The target is an acyl-CoA N-acyltransferase from the fungus Morchella, or possibly one domain of that protein.

Target sequence: MMSYIPKNRIQLRELQASNLHDFHRIWSNPNATKWTTYGNCSTLSQSQTWLEILLLKNPSSRNYGVFLKESSRMIGIVGCFRTDSEVGYIFVEEFWGRGYASEALGKWLETYGGDGVIGAKVKTGNGASVKVLGKCGFVPVESTEGDNFLAFERKAVKA

The binder began as a 63-residue minibinder that met the target with two helices.

Starting sequence: SEARREKREELKKLVRERDRISERNRRRAKKLSPEERAALLKADREGMKAFLKKFERIRKRPV

Computed backbone of the complex, before any changes:
């Protein structure tokens, strides 16, 4: 029986303006952005605006690009897109279903998650994201919005 | 340049203000009835749209 060996395929790097092309590839895909509250960036100008907003929210919002170690290609983004206590992520569709989101969110929580409670919200019907959050220790909590979202929290490990 | 730095500081202040408003609204929503919460979240969404239009306008201004 094969034992699990954690993959170490990605590195988190702080977002930069020079990441615009890869950022646009991610945020212009309506299959991915339909699950976000921000919406789709169908034009490069829209992506540039959104990227600049995220850059200005850092460092407190801890928005990081997810890069393949072998190619230095940015394949996703993880961080606090809306409020500093609510993490989100979004990935190039080609990389869905291969454990990259769980790997990136796990690394982000370890390094940048801090000591407090981190929340997450998932639109109903997004079972893939529910699985990712579960793998990363998030548990469901009552949603305060009373809408199409499921709410989750991950608490710091306590002694 | 100085003008570019001043524009970036203007945009940074706008983002920080929007973040403070959103954080406050999230906290207030926890204490509200469902009807009041829905109205607050709708107003917050409209505020976000206005913020994006203002941000885009300033960003595109020549320096």

The site on the target combines a helical stretch, from Ser45 to Lys57, with loops bearing Tyr38, Arg82, Thr144 and Glu145. In the starting design, the binder's first helix laid Arg8, Lys12 and Val15 against the target's Leu56 and paired Asp19 with its Lys57. The second helix ran from the loops to the helical stretch, where binder residues Phe51, Phe55, Glu56 and Arg59 made contact.

All structures and binding effects described here were predicted by computation, with no experimental measurements. Each variant was made from the running best and compared with it.

## Variant 1: positions 41 and 55

With phenylalanine in place of Leu41 and isoleucine in place of Phe55 in the binder, predicted affinity stayed about the same. Leu41 had rested on the target's Glu145, and the larger ring reached Thr144 as well. Ile55 kept the target's Thr49 and Ile53 but lost Glu52 and Leu56. Nearby, the binder's Arg59 gained a hydrogen bond to Gln48, while its Glu56 lost one to Thr49. Gains and losses may have cancelled, but the two substitutions could not be judged separately. The starting design remained the running best.

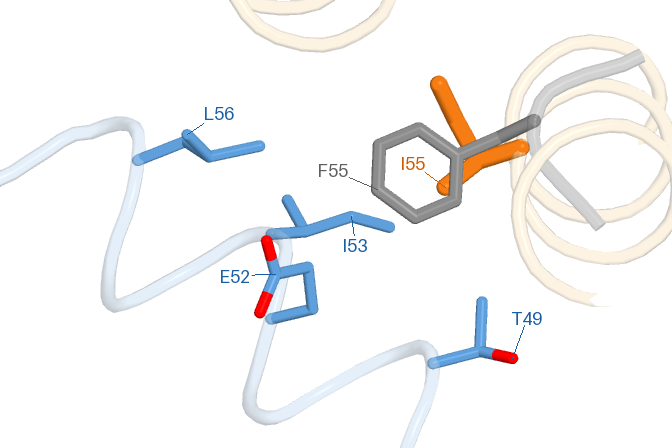
Isoleucine in place of Phe55 near Thr49, Glu52, Ile53 and Leu56, with the old side chain gray, the new one orange and the target's residues blue. Only one of the repeated predictions is pictured each time, with dashes for its possible hydrogen bonds; the text follows the consensus of the predictions, so the two can differ.

## Variant 2: position 22

Aspartate in place of the binder's Ser22 was predicted to stabilize the complex. The serine, on the first helix, had no lasting contact with the target, whereas the aspartate formed a salt bridge with Arg82. That target arginine also gained a salt bridge with the binder's Asp44 and contact with its Met48.

Supplying a negative partner for the arginine probably outweighed two drawbacks: the binder's positive Arg18 now lay near it, and Glu56 lost its hydrogen bond to the target's Thr49. Asp22 was carried forward.

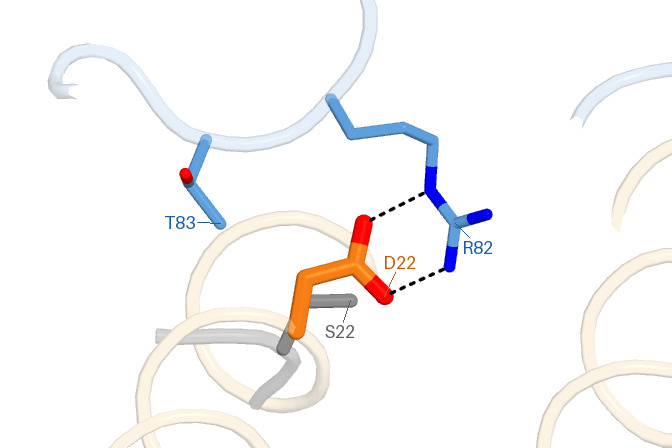
Aspartate in place of Ser22, shown with the target's Arg82 and Thr83.

## Variant 3: position 52

Computed binding hardly moved with asparagine in place of the binder's Leu52. The leucine had leaned on the target's Tyr38 from the second helix, and the asparagine kept that contact while adding a hydrogen bond to it. A polar group must give up bonds to water to make such a bond, which may explain the lack of net gain. Leu52 stayed.

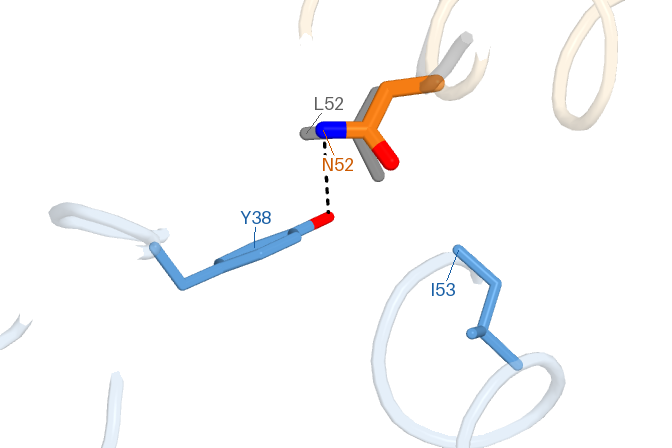
Asparagine in place of Leu52, with the target's Tyr38 and Ile53.

## Variant 4: position 30

Glutamine in place of the binder's Lys30 left the modelled interaction essentially unchanged. In the running best, this first-helix lysine only grazed the target's Thr144, and the glutamine made no consistent contact. Neither the charge nor that light touch seemed to matter much, and the substitution was not kept.

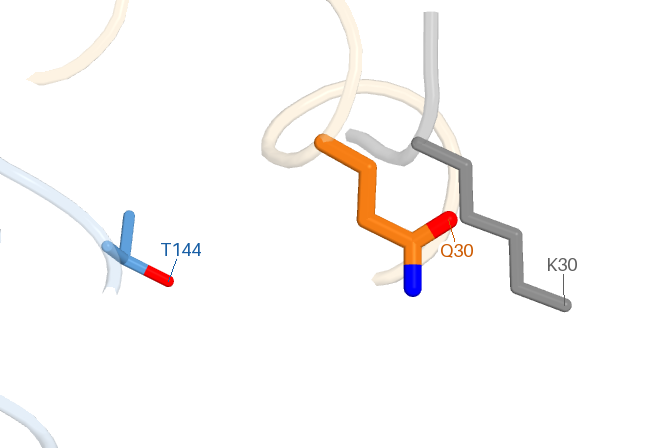
Glutamine in place of Lys30, shown with the target's Thr144.

## Variant 5: position 11

Predicted affinity fell sharply with histidine in place of the binder's Leu11. The leucine had only brushed the target's Leu56 from the first helix, yet the variant could not be placed on the target with confidence. A rigid, polar ring may suit this spot poorly, but so light a contact does not explain so large a loss. Leu11 was retained.

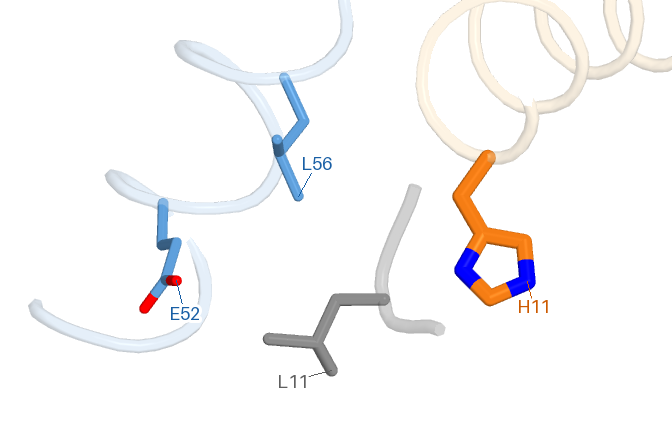
Histidine in place of Leu11 near the target's Glu52 and Leu56, with the variant laid onto the earlier design's pose.

## Variant 6: position 48

Phenylalanine in place of the binder's Met48 made the modelled interaction stronger. Both side chains reached from the second helix to the target's Tyr38, Trp50 and Arg82, so the difference probably lay in the quality of the fit. A flat, rigid ring suits aromatic neighbors and can lie favorably against an arginine, and it has less flexibility to lose on binding than methionine. Although the binder's Leu52 lost contact with Tyr38, this variant, with Asp22 and Phe48, became the running best.

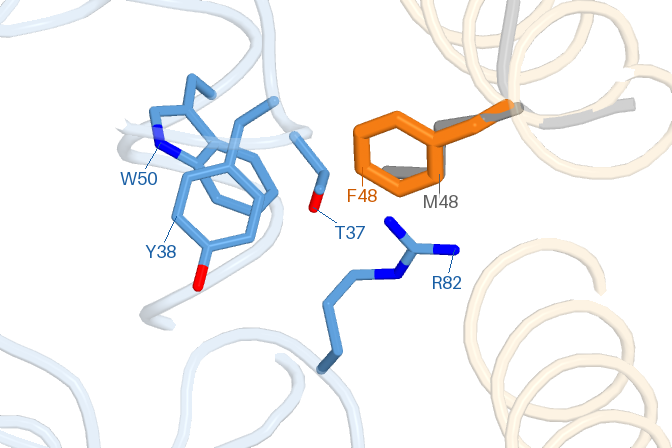
Phenylalanine in place of Met48, among the target's Thr37, Tyr38, Trp50 and Arg82.

## Variant 7: position 11

Methionine in place of the binder's Leu11 was expected to have little effect on affinity. It skimmed the target's Leu56, as leucine had, and lightly touched Glu52 too. Unlike histidine, this flexible, nonpolar side chain was tolerated, perhaps because it resembles leucine in size and character. The running best did not change.

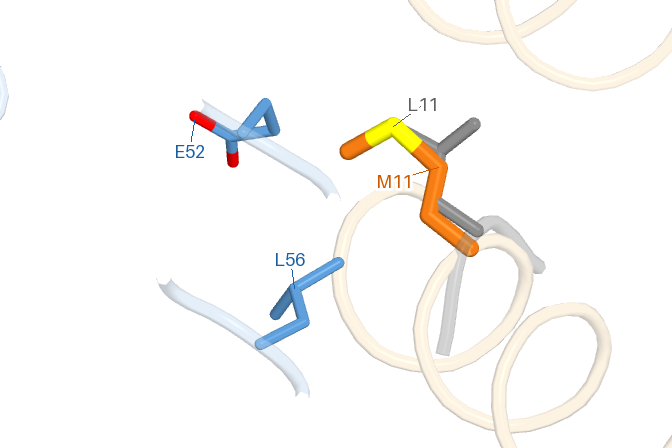
Methionine in place of Leu11, beside the target's Glu52 and Leu56.

## Variant 8: position 15

Computed binding went down steeply with phenylalanine in place of the binder's Val15. Valine had sat against the target's Leu56 and Lys57, and the ring extended to Ile53 as well. However, the binder's Asp19, one helical turn away, lost its salt bridge with Lys57. The ring probably crowded a space suited to a smaller side chain, so touching more of the target did not mean fitting it better. Val15 stayed.

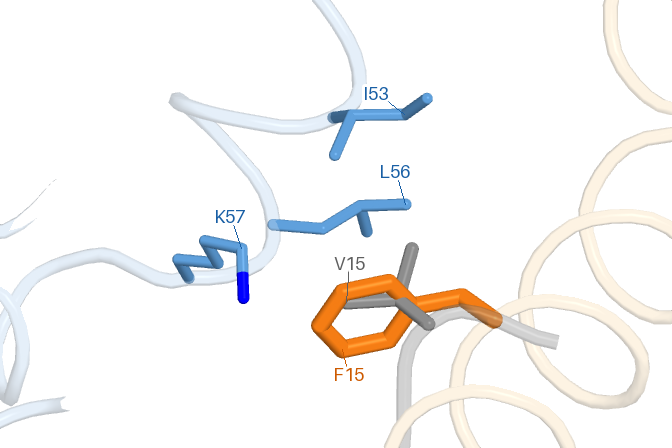
Phenylalanine in place of Val15, with the target's Ile53, Leu56 and Lys57.

## Variant 9: positions 11 and 37

Tyrosine in place of Leu11, together with methionine in place of Arg37, was predicted to destabilize the complex severely. The binder shifted on the target. Its Tyr11 pressed more fully on the target's Leu56, while its Lys12 lost that contact. On the second helix, Arg37 had lain against the target's Thr144, whereas Met37 met Glu145. Either the bulky ring or the loss of a positive charge beside an acidic loop could have been responsible. Neither substitution was kept.

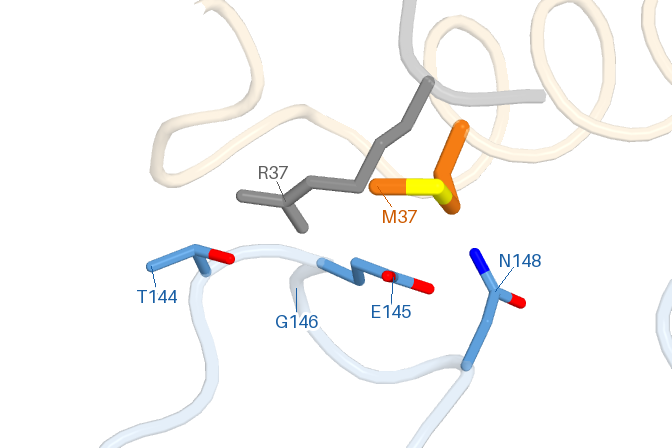
Methionine in place of Arg37 near the target's Thr144, Glu145, Gly146 and Asn148, with the old binder laid onto the new pose.

## Variant 10: positions 48 and 55

This variant put glutamate in place of Phe48 and tyrosine in place of Phe55, and predicted affinity fell a long way. Glu48 made no stable contact, abandoning the target's Tyr38, Trp50 and Arg82. Tyr55 kept Thr49, Ile53 and Leu56 but lost Glu52. The binder's Glu56 and Arg59 also lost their hydrogen bonds to the target's Ser45, and small gains elsewhere, including a bond from Glu56 to Thr49, did not compensate.

Leaving the aromatic patch uncovered is a plausible cause, though the tyrosine may have contributed. Both phenylalanines were retained.

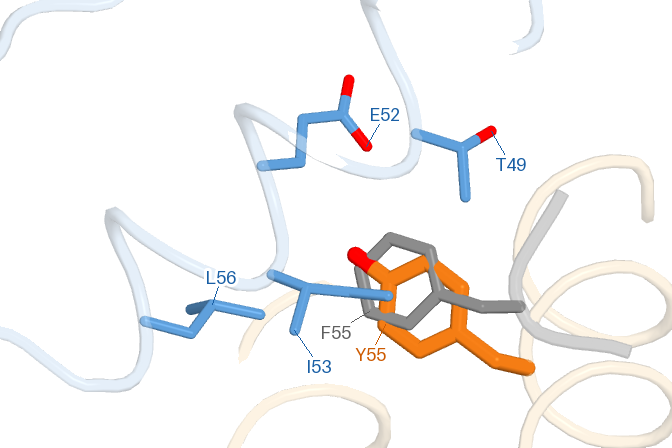
Tyrosine in place of Phe55, with the target's Thr49, Glu52, Ile53 and Leu56.

## Variant 11: position 48

The modelled interaction got weaker with threonine in place of the binder's Phe48. The short side chain scarcely reached the target's Arg82 and lost Tyr38 and Trp50 altogether. Farther along, the binder's Glu56 slipped off Thr49, while its Asp19 gained packing against Lys57. As a single substitution, this gave cleaner evidence that position 48 needs enough nonpolar bulk to span the patch. Phe48 stayed.

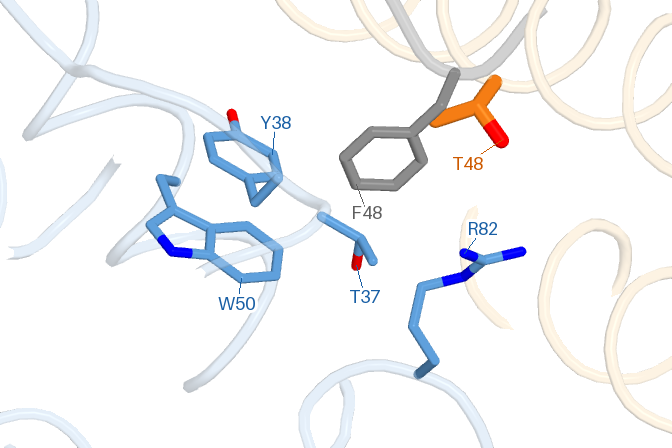
Threonine in place of Phe48, shown with the target's Thr37, Tyr38, Trp50 and Arg82.

## Variant 12: positions 11 and 37

Tryptophan in place of Leu11 and leucine in place of Arg37 were together expected to reduce affinity greatly. The binder's Trp11 made fuller contact with the target's Leu56 than leucine had, but Leu37 lost the arginine's contact with Thr144 and found no other.

Every variant with a ring at position 11 had now fared badly, which suggests a limit on shape there. Both the tyrosine and tryptophan variants also lacked Arg37, however, so the cause remained uncertain. The running best was unchanged.

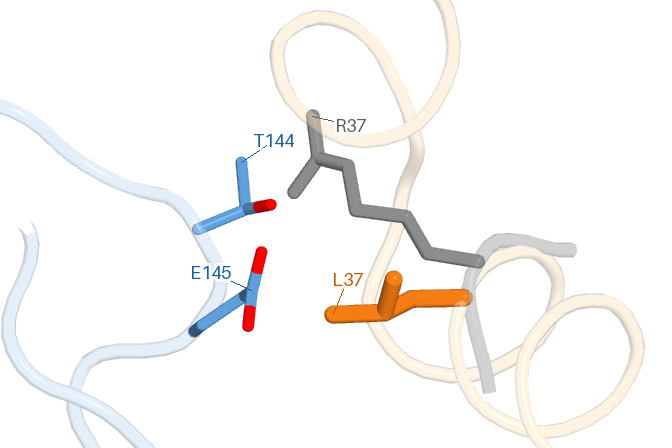
Leucine in place of Arg37, near the target's Thr144 and Glu145.

## Variant 13: positions 56 and 59

With glutamine in place of Glu56 and isoleucine in place of Arg59, computed binding went down. These residues lie near the end of the binder's second helix. Glu56 had hydrogen-bonded to the target's Ser45, and Arg59 to Ser45, including its backbone, as well as Gln48 and Thr49. Gln56 merely grazed Thr49, and Ile59, whose side chain cannot form hydrogen bonds, kept only its packing against Glu52.

Elsewhere, the binder's Lys12 and Phe48 lost contact with Leu56 and Trp50, respectively, while Leu52 regained Tyr38. Dismantling the polar network probably caused the decline, though the share of each substitution is unknown. Neither was carried forward.

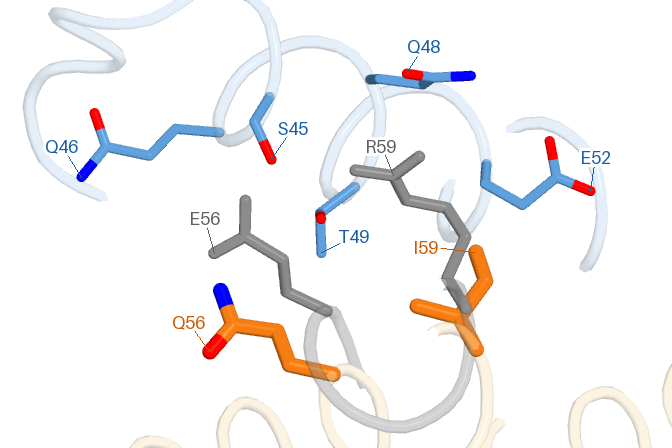
Isoleucine in place of Arg59 and glutamine in place of Glu56, with the target's Ser45, Gln46, Gln48, Thr49 and Glu52.

## Variant 14: position 19

Glutamate in place of the binder's Asp19 made no clear difference to predicted affinity. The longer side chain preserved the salt bridge with the target's Lys57 but came near its Asp84, a like charge. Either acid could apparently serve the lysine, and extra reach offered no advantage. Asp19 was retained.

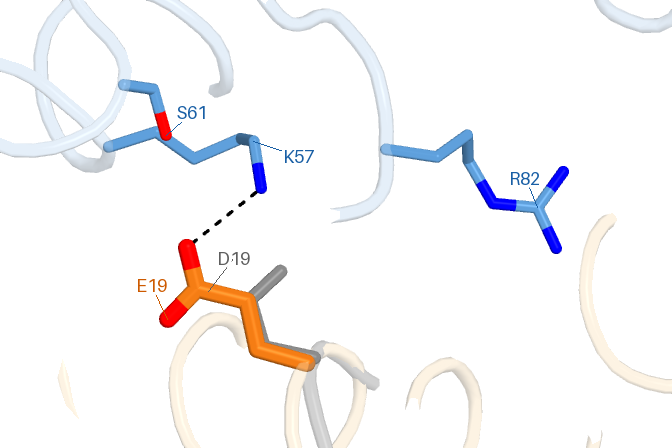
Glutamate in place of Asp19, with the target's Lys57, Ser61 and Arg82.

## Variant 15: position 23

The modelled interaction held about level with arginine in place of the binder's Glu23. The glutamate had only just reached the target's Thr83 from the first helix, and the arginine had no regular partner. Even a charge reversal seemed to matter little at this edge of the interface. Glu23 stayed.

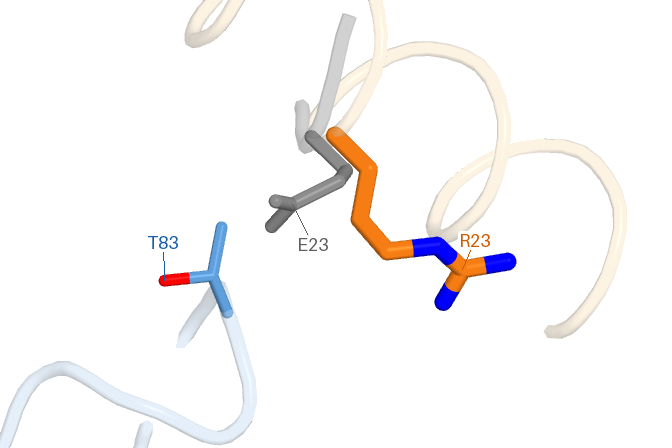
Arginine in place of Glu23, shown with the target's Thr83.

## Variant 16: positions 8 and 29

Leucine in place of both Arg8 and Ala29, on the binder's first helix, was predicted to stabilize the complex. Leu8 brushed the target's Leu56, much as the arginine had in the running best. Leu29 kept alanine's light contact with Thr144 and added an equally light one with Glu145.

These small changes do not readily explain the gain. Extra nonpolar surface at the margins may have helped, but neither substitution was tested alone. Both were carried into the new running best.

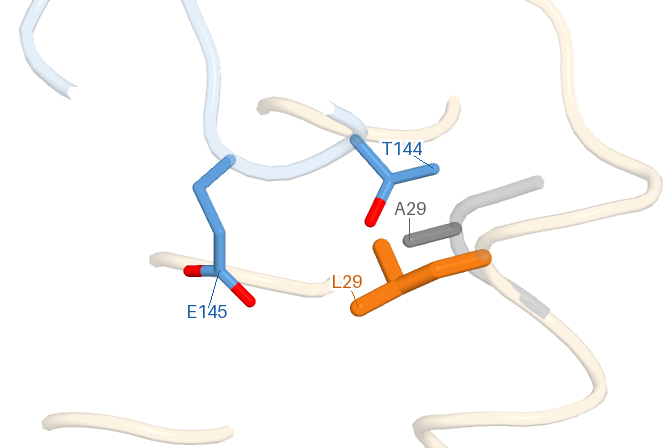
Leucine in place of Ala29, beside the target's Thr144 and Glu145.

## Variant 17: position 51

Lysine in place of the binder's Phe51 sent computed binding sharply down. The phenylalanine had covered the target's Ile53 from the second helix, and with lysine no reliable binding position emerged. A charged side chain is probably a poor cover for that nonpolar surface, and losing the ring may also have disturbed packing within the binder. Phe51 was kept.

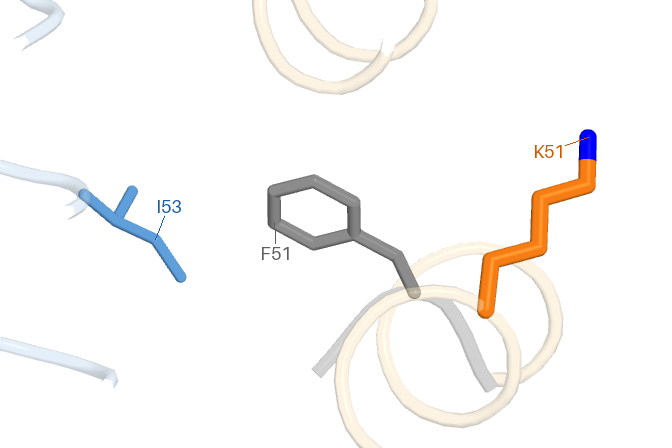
Lysine in place of Phe51 near the target's Ile53, with the variant laid onto the earlier design's pose.

## Variant 18: position 41

Predicted affinity fell with phenylalanine in place of the binder's Leu41, this time as a single substitution. The ring kept leucine's contact with the target's Glu145 and reached Asp147, while the binder's Arg26 gained a hydrogen bond to Ser85. These added contacts do not account for the decline. The same substitution had been part of a neutral pair in the first variant, so its effect may depend on the surrounding sequence. Leu41 stayed.

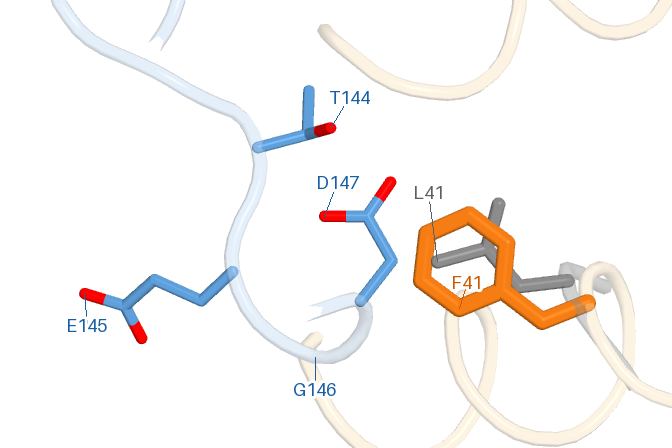
Phenylalanine in place of Leu41, along the target's Thr144, Glu145, Gly146 and Asp147.

## The resulting design

The best design overall was variant 16, carrying leucine in place of Arg8, aspartate in place of Ser22, leucine in place of Ala29 and phenylalanine in place of Met48. Its predicted affinity was far above that of the starting design, and its interface was modelled with confidence.

Final sequence: SEARREKLEELKKLVRERDRIDERNRRRLKKLSPEERAALLKADREGFKAFLKKFERIRKRPV

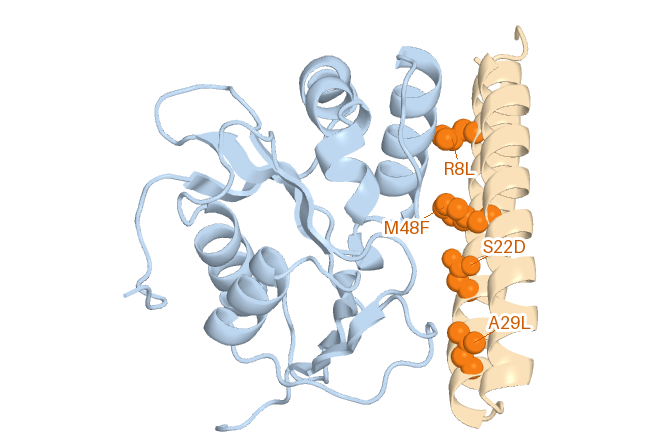
The whole final complex, with the target pale blue, the binder pale orange and the side chains that differ from the start as orange spheres.

## What this target wants from a binder

The predictions favored a nonpolar center on the binder's second helix. Phenylalanine did best at position 48, against the target's Tyr38, Trp50 and Arg82, while Phe51 covered Ile53. Phe55 spanned Thr49, Glu52, Ile53 and Leu56, though its replacements were only tried in pairs. On the first helix, the models preferred compact valine to phenylalanine at position 15, and leucine or methionine at 11. The leucines at 8 and 29 were favored as a pair.

Around that center, the predictions favored matched polar partners: aspartate at binder position 22, joining Asp44 at the target's Arg82; an acid at 19 for Lys57; and Glu56 with Arg59 for the hydrogen bonds around Ser45. Arg37, which paired with the target's Glu142 in the final model, and Leu41, against Glu145, appeared worth keeping. Binder positions 23, 30 and 52 tolerated the substitutions tried.

The predictions argued against rings at binder positions 11 and 15, a short or charged side chain at 48, a positive charge at 51, and stripping the hydrogen bonds from 56 and 59 together. Added contact alone was an unreliable guide, since several larger side chains touched more of the target in variants whose computed binding went down.